Mutating a nanobody against a sugar isomerase

The target is a D-lyxose/D-mannose family sugar isomerase from Candidatus Anammoximicrobium sp., possibly a single domain of it.

Target sequence: MVDKAREAYFDMFRRFQYPISDKLQKEMWVLDFGLGDFAHVGMAGIIWLNRQDYKYFGHEIYLLPGQMIPEHSHLPTAKGAAKMESWQPRRGMIYTFGEGEPTPEFLDKIPASQRDIVKSRHCTPLGIDEVADLNRLTAWHFMVAGPAGALVTEYGTFHDMDGLRFSNPKAKL

The binder is a nanobody of 113 residues, starting as: QVQLQESGGGLVQPGGSLRLSCAASGTKYSIPIMGWYRQAPGKERELVASIDIFRNTKYAESVEGRFTISRDNVKNTLYLQMNSLKPEDTAMYYCRDEYSGSWGQGTQVTVSS

Modelled complex:
């Protein structure tokens, strides 16, 4: 079953002409956040690095067409400060949602199962060559891939999973 | 339900090494956090080491520097490399999916002269 979910991403990688390296084949992980709606709420990724000692994190996020990472925040932990992060699409585009004045014209980009749950209502579409930052430490945020899917580089500070919180009480890692 | 099967236990002399494996099946997706626990007769089950998909590890003080936890995210396989084994490491070793709470059946490690 993990192999079947992974194949959807590899098909997307071929469509995007993204190299399927040996490392990607051996290390890419896939999650549905326990929500049972993988087609709309889920992700894949691969960790480049996560350095507690030097406090930085590098991650590639892979999202199928219309796929959402559920809304989350990062709190400080015993291992370090709250995670700061930035996102850069390498292929496709994402709708980034965060704090700010609501943008109701983008509400239909959010999967129907999540629309009444999310707290972040301000959407900034982000295309290739653009970078967006988390606008405030501990802020709620999420992203949704555009119609072609997305390959997104995440730059960040140290990621401690103990600090991760979801606004959806059913979501978990 | 996630099914977990440990292997790699056995009898080894003090100072020796063993590598434990835990194969996961029955899951559609990667397991976010996995751990190794151990239980000696008459004692409570204790955490030995854990690892998450972001490469964060935790180790019991008694094994730090001697044991190394690792994982294969694609196969959902968990490993424990145990070096410089001591008689006090003798226990049944269990794999756990920390997300679902599922346990494996265990593999016996015995360190004896």
């Amino acid at each position: 079953m993990v192999d079947k979910a992974r194949e959807a991403y590899f098909d997307m990688f071929r469509r995007f002409q993204y190299p399927i390296s040996d490392k990607l084949q051996k290390e890419m992980w896939v999650l549905d956040f326990g929500l049972g709606d993988f087609a709309h709420v889920g992700m894949a990724g691969i960790i480049w690095l996560n350095r507690q000692d030097y406090k930085y994190f590098g991650h590639e996020i892979y999202l199928l067409p219309g796929q959402m990472i559920p809304e989350h925040s990062h709190l400080p932990t015993a291992k370090g400060a709250a995670k700061m992060e930035s996102w850069q699409p390498r292929r496709g585009m994402i709708y980034t949602f965060g704090e700010g004045e609501p943008t109701p014209e983008f509400l239909d980009k959010i999967p129907a199962s999540q629309r009444d749950i999310v707290k972040s209502r301000h959407c900034t579409p982000l295309g290739i060559d653009e970078v967006a930052d988390l606008n405030r430490l501990t802020a709620w945020h999420f992203m949704v891939a555009g119609p072609a899917g997305a390959l997104v580089t995440e730059y960040g500070t140290f990621h401690d999973m103990d600090g991760l919180r979801f606004s959806n009480p059913k979501a978990k890692l | 339900q996630v099914q977990l099967q440990e292997s790699g236990g056995g009898l080894v002399q003090p100072g020796g090494s063993l590598r434990l494996s835990c194969a996961a099946s029955g899951t559609k997706y990667s397991i976010p956090i996995m751990g190794w626990y151990r239980q000696a007769p008459g004692k409570e089950r204790e955490l030995v080491a854990s690892i998450d998909i972001f490469r964060n590890t935790k180790y019991a003080e008694s094994v730090e520097g001697r044991f190394t936890i690792s994982r294969d995210n694609v196969k959902n396989t968990l490993y424990l490399q145990m070096n410089s084994l001591k008689p006090e490491d003798t226990a049944m070793y269990y794999c756990r999916d920390e997300y679902s709470g599922s346990w494996g059946q265990g593999t016996q490690v015995t360190v004896s002269s």

The site spans the target's strand residues Trp29, Val30, Leu31 and Ile47, nearby helices, and loops bearing Met161 and Leu173. Numbering is sequential along each chain and follows no antibody scheme. All structures and binding effects here are computed; none is measured.

What happens when binder Lys28 in CDR1, which only grazes target Met1, Val2 and Ala5, changes to Leu?

Prediction: Computed binding goes down sharply, and the mutant cannot be placed reliably on the target. Lysine's faint contacts do not explain so large a loss. The starting sequence remains the working design.

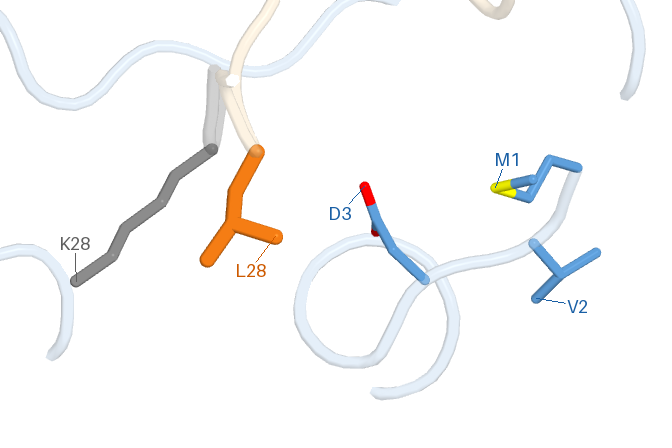
Binder Lys28 to Leu near target Met1, Val2 and Asp3, with the old side chain gray, the new one orange and target residues blue. Each close-up shows one of several predicted models, with close polar atoms joined by dashes; a bond that most other predictions lack is treated as absent in the text.

Binder Ser30 rests on target Trp29 and hydrogen-bonds to the Val30 backbone. What does Ser30 to Asn do?

Prediction: It is expected to help, and Asn30 joins the working design. Asparagine keeps the same contacts, including the backbone-to-backbone bond, while binder Phe54 loses target Phe57 and binder Asn56 loses target Asn50 and Phe158. The amide may suit the strand edge better, though the contacts do not explain the gain.

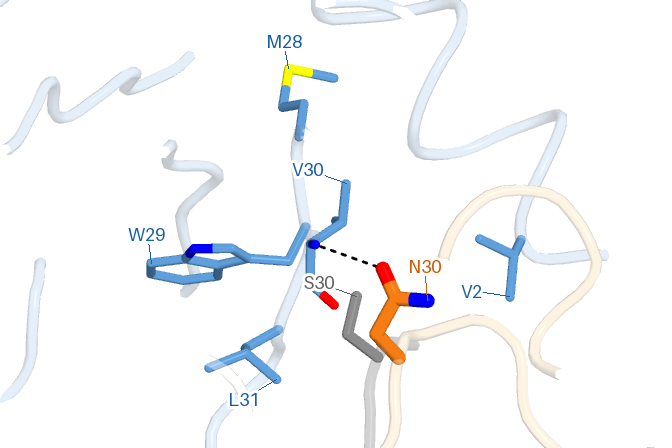
Binder Ser30 to Asn beside target Trp29 and Val30.

With Asn30 present, binder Lys28 lies against target Met1. How does Lys28 to Leu fare here?

Prediction: The mutant scores below the working design. Leucine also lies against Met1, so the cost may come from losing lysine's charge or flexibility.

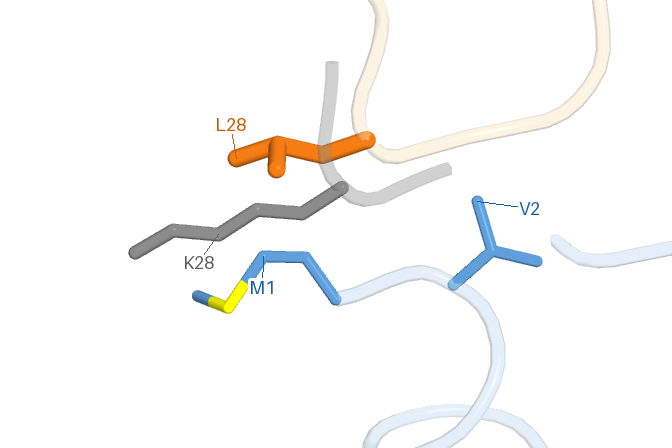
Binder Lys28 to Leu beside target Met1 and Val2.

In CDR2, binder Ile53 presses on target Trp29. What follows from Ile53 to Gln?

Prediction: This is predicted to be strongly deleterious, and no dependable binding arrangement emerges. A polar amide is probably a poor substitute for branched hydrocarbon against the tryptophan ring.

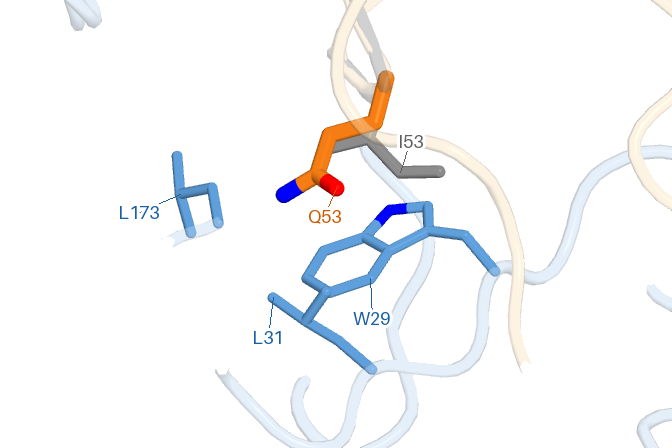
Binder Ile53 to Gln with target Trp29, Leu31 and Leu173.

Binder Ile33 in CDR1 contacts target Met161. What is the effect of Ile33 to Ala?

Prediction: Computed binding goes up, and Ala33 is kept. Alanine hardly reaches Met161, while binder Phe54 regains target Phe57 and binder Lys28 eases off target Met1. A smaller side chain may let the neighbouring loop settle closer.

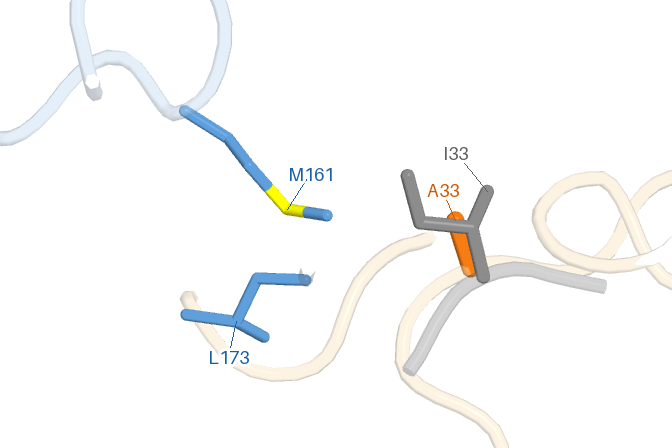
Binder Ile33 to Ala near target Met161 and Leu173.

Binder Phe54 sits among target Ile47, Phe57, His159, Met161 and Leu173, and binder Tyr99 in CDR3 meets target Lys172 and Leu173. What about Phe54 to Leu with Tyr99 to Trp?

Prediction: The pair is predicted to be neutral and is not adopted. Leucine keeps the backbone bond to target Asn50 but packs only against His159 and Met161. Tryptophan touches target Phe33, Gly34 and Lys172, and binder Asn56 recovers target Asn50 and Phe158. Gains may offset losses, but neither mutation is tested alone.

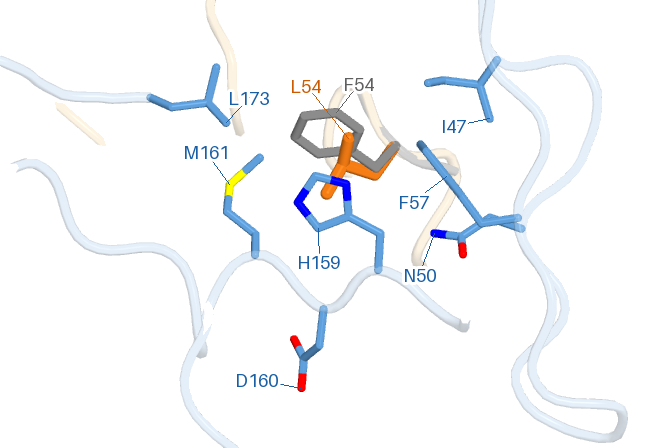
Binder Phe54 to Leu among target Ile47, Phe57, His159 and Met161.

Binder Tyr29 touches target Ala5, Val30, Asp32 and Phe38, while binder Pro32 touches target Leu31 and Leu173. What comes of Tyr29 to Lys with Pro32 to Trp?

Prediction: This mutant is a far poorer predicted binder, with no trustworthy placement. Lysine may sit badly on a largely nonpolar patch, or tryptophan may overfill proline's space; the effects cannot be separated.

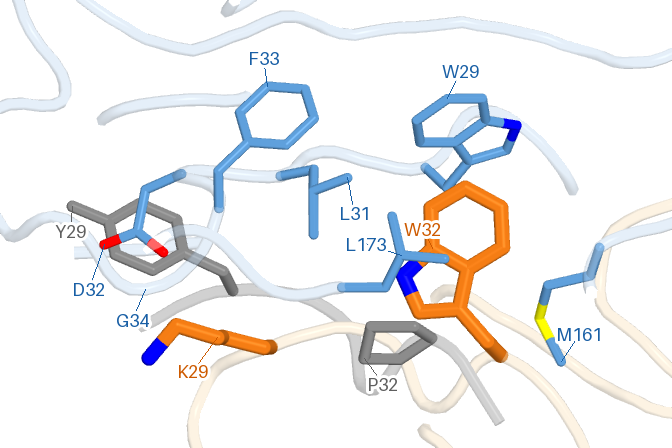
Binder Tyr29 to Lys and Pro32 to Trp near target Leu31, Asp32 and Leu173.

What if binder Pro32, against those two target leucines, changes to Ser alone?

Prediction: Computed binding is about unchanged, so Pro32 stays. Serine gives up target Leu31 but touches Leu173 and hydrogen-bonds to its backbone, and binder Asn56 bonds to target Asn50. These polar contacts may repay the lost packing.

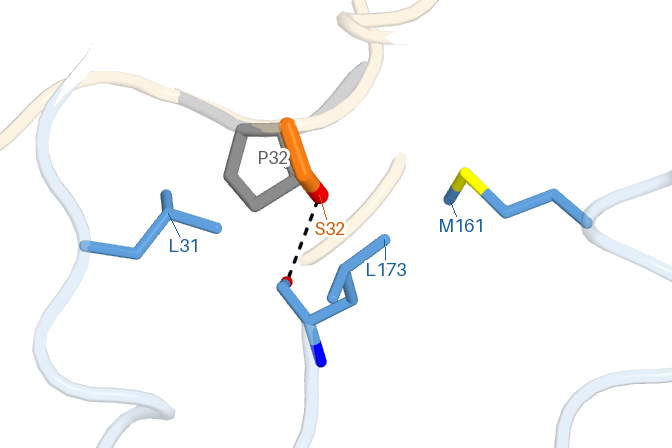
Binder Pro32 to Ser with target Leu31, Met161 and Leu173.

Binder Lys58 in CDR2 just brushes target Lys79 and Asp162. How does Lys58 to Arg compare?

Prediction: It scores level with the working design and is set aside. Arginine finds no lasting partner, although binder Asn56 regains target Asn50 and Phe158. The position seems too peripheral for a swap of positive side chains to matter.

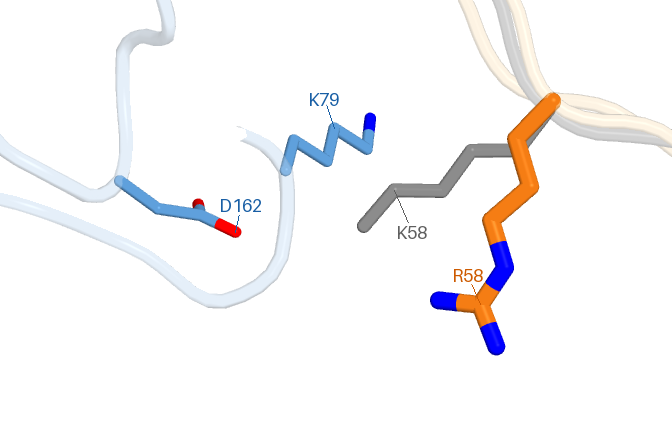
Binder Lys58 to Arg near target Lys79 and Asp162.

Binder Lys28 now skims target Met1, Val2 and Ala5. What does Lys28 to Phe bring?

Prediction: It is expected to hurt. The ring rests on Met1 and binder Tyr29 gains target Leu31, so lost packing is not the explanation. As with leucine, a hydrophobic group may be ill suited to this edge of the interface.

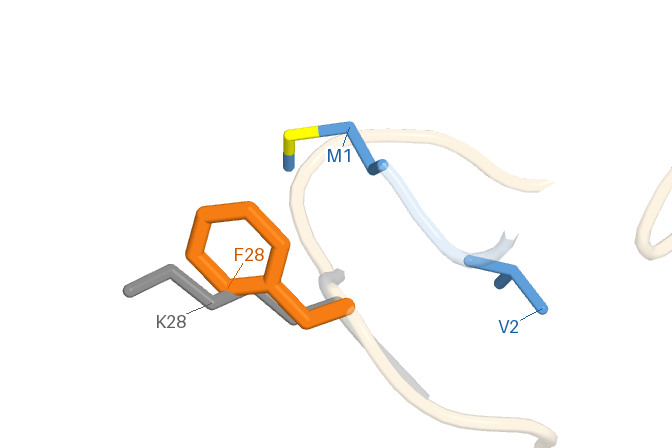
Binder Lys28 to Phe beside target Met1 and Val2.

Binder Asn30 lies on target Trp29 and bonds to the Val30 backbone. What happens with Asn30 to His?

Prediction: The mutation is predicted to be neutral, and Asn30 remains. Histidine preserves those contacts and adds target Val2 and Arg6. Binder Thr27 also forms a backbone bond with target Val2, and binder Tyr29 reaches target Leu31. The preserved strand bonds may matter more than these additions.

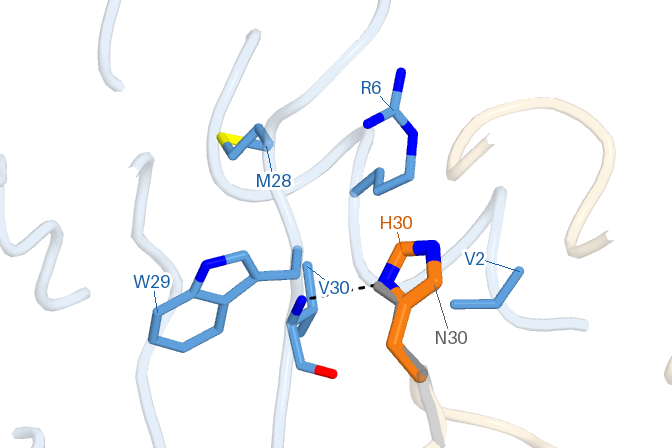
Binder Asn30 to His with target Val2, Arg6, Trp29 and Val30.

Binder Lys28 lightly touches the target's N-terminal end, and binder Pro32 meets target Leu31 and Leu173. What results from Lys28 to Phe with Pro32 to Ile?

Prediction: The mutant scores far below the working design. Phenylalanine contacts target Met1 and makes a backbone bond with Val2, while isoleucine contacts target Leu31 and Met161. Binder Lys58 gains a salt bridge to target Asp162, but binder Phe54 loses target Leu173. Phe28 alone is already unfavorable, and isoleucine may add to the cost by displacing Leu173.

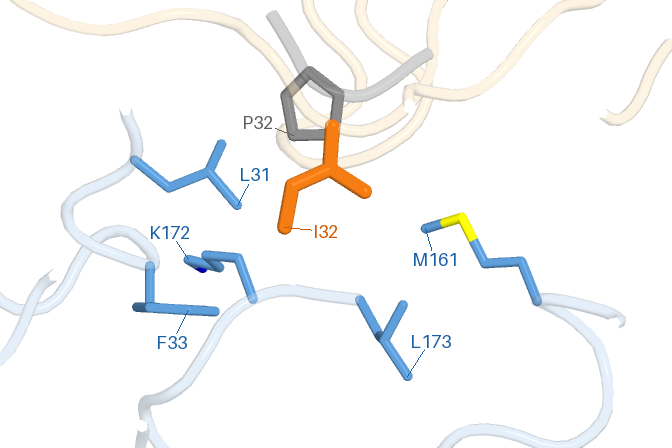
Binder Pro32 to Ile among target Leu31, Met161 and Leu173.

Binder Tyr29 contacts target Ala5, Val30, Asp32 and Phe38, and binder Tyr99 contacts target Lys172 and Leu173. What about Tyr29 to Met with Tyr99 to Arg?

Prediction: This is a better predicted binder, and both mutations carry forward. Methionine trades target Ala5 for Leu31, arginine keeps tyrosine's partners, and binder Asn56 regains target Asn50 and Phe158. Flexible methionine may fit the strand better, and arginine may suit the target's nearby C-terminal carboxylate, but neither can be credited alone.

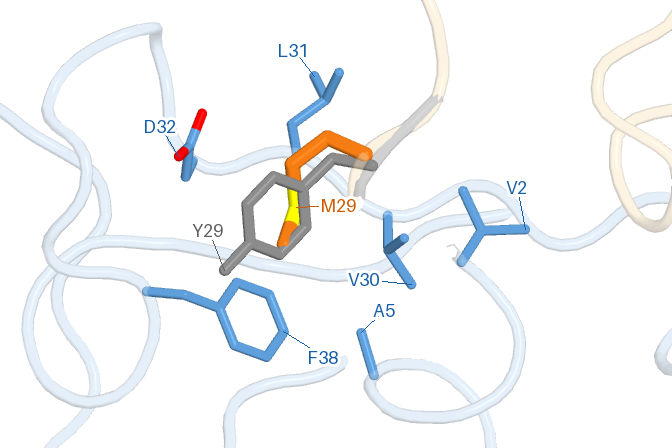
Binder Tyr29 to Met with target Val30, Leu31, Asp32 and Phe38.

Binder Asn30 still engages target Trp29 and Val30. What does Asn30 to Ser do in this setting?

Prediction: Computed binding goes down. Serine keeps the strand contacts and bonds to target Arg6, which binder Val74 also touches, but binder Pro32 loses target Leu31. This agrees with the earlier preference for asparagine, which may seat the loop better.

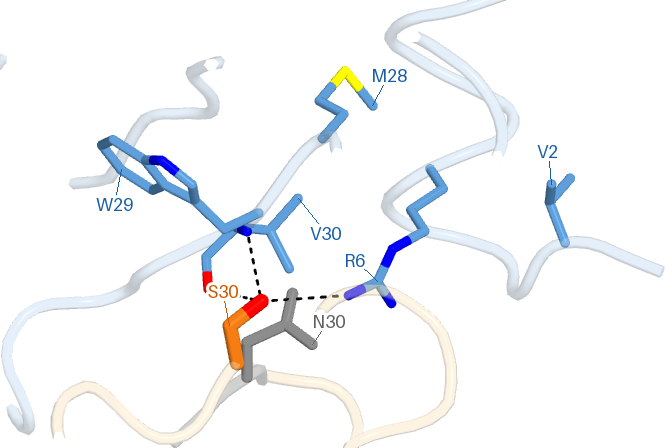
Binder Asn30 to Ser near target Arg6, Trp29 and Val30.

Binder Ala33 scarcely reaches target Met161. How does Ala33 to Ile fare?

Prediction: It is predicted to be deleterious. Isoleucine restores packing against Met161 with no other contact change, which suggests that bulk here crowds the methionine or strains the loop.

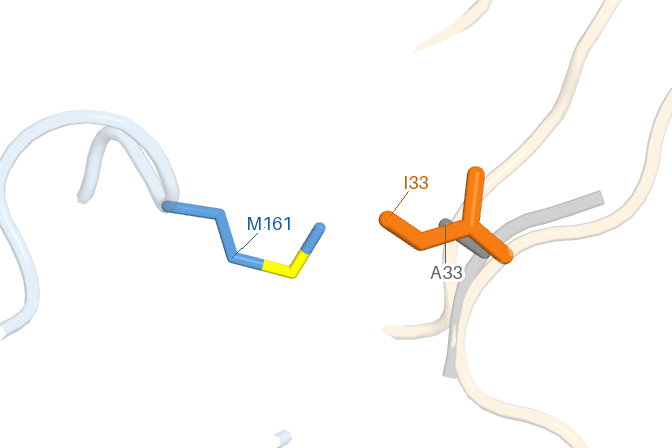
Binder Ala33 to Ile beside target Met161.

Binder Asn30 meets target Trp29 and Val30, and binder Pro32 meets target Leu31 and Leu173. What follows from Asn30 to Ser with Pro32 to Asn?

Prediction: The pair is expected to hurt greatly, and the binder's position becomes uncertain. Ser30 alone costs less, so Asn32 probably contributes, perhaps by putting an amide between two leucines.

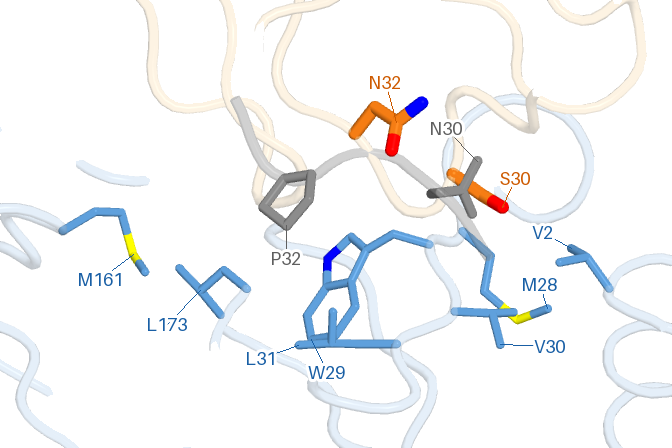
Binder Asn30 to Ser and Pro32 to Asn near target Trp29, Val30, Leu31 and Leu173.

Binder Gly26 in CDR1 has no persistent target contact, while binder Asn30 engages target Trp29 and Val30. What comes of Gly26 to Ser with Asn30 to Leu?

Prediction: Computed binding falls steeply, leaving no reliable model of the complex. Leucine's side chain cannot hydrogen-bond to the strand, and replacing glycine may restrict the loop; either could be responsible.

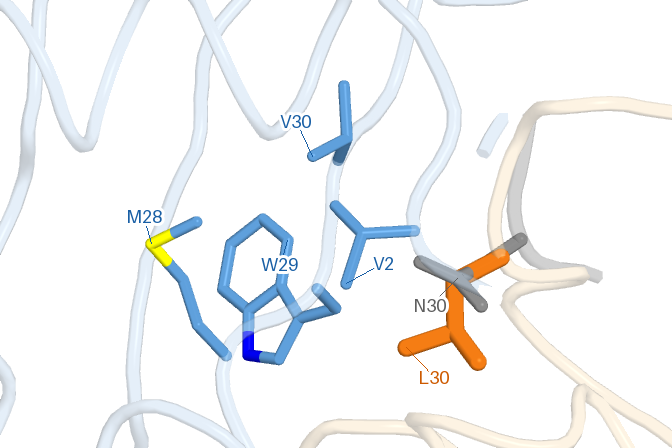
Binder Asn30 to Leu beside target Trp29 and Val30.

The best design overall carries Tyr29 to Met, Ser30 to Asn, Ile33 to Ala and Tyr99 to Arg. It is a far better predicted binder than the start, with a confidently modelled interface.

Final sequence: QVQLQESGGGLVQPGGSLRLSCAASGTKMNIPAMGWYRQAPGKERELVASIDIFRNTKYAESVEGRFTISRDNVKNTLYLQMNSLKPEDTAMYYCRDERSGSWGQGTQVTVSS

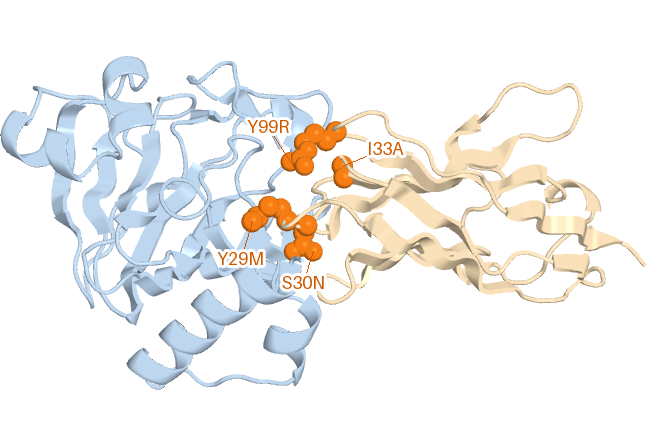
The whole final complex, with the target pale blue, the binder pale orange and side chains that differ from the start as orange spheres.

The predictions favor a binder whose CDR1 follows the target strand from Trp29 to Leu31. Binder position 30 prefers a hydrogen-bonding side chain, Asn or His over Ser. Position 32 accepts compact Pro or Ser, and position 33 prefers small Ala to Ile. Met29 and Arg99 are favored as a pair.

In CDR2, the predictions favor hydrophobic Ile53 against target Trp29, with nonpolar Phe54 beside target His159 and Met161. Binder Arg55 forms a salt bridge with target Glu27, and binder Asn56 bonds to target Asn50 and His159, though neither position is varied. The changes to avoid are Leu or Phe at binder position 28 and polar Gln at 53. Trp, Ile or Asn at 32, Lys at 29, Leu at 30 and Ser at 26 are also suspect, although each appears only in a double mutant.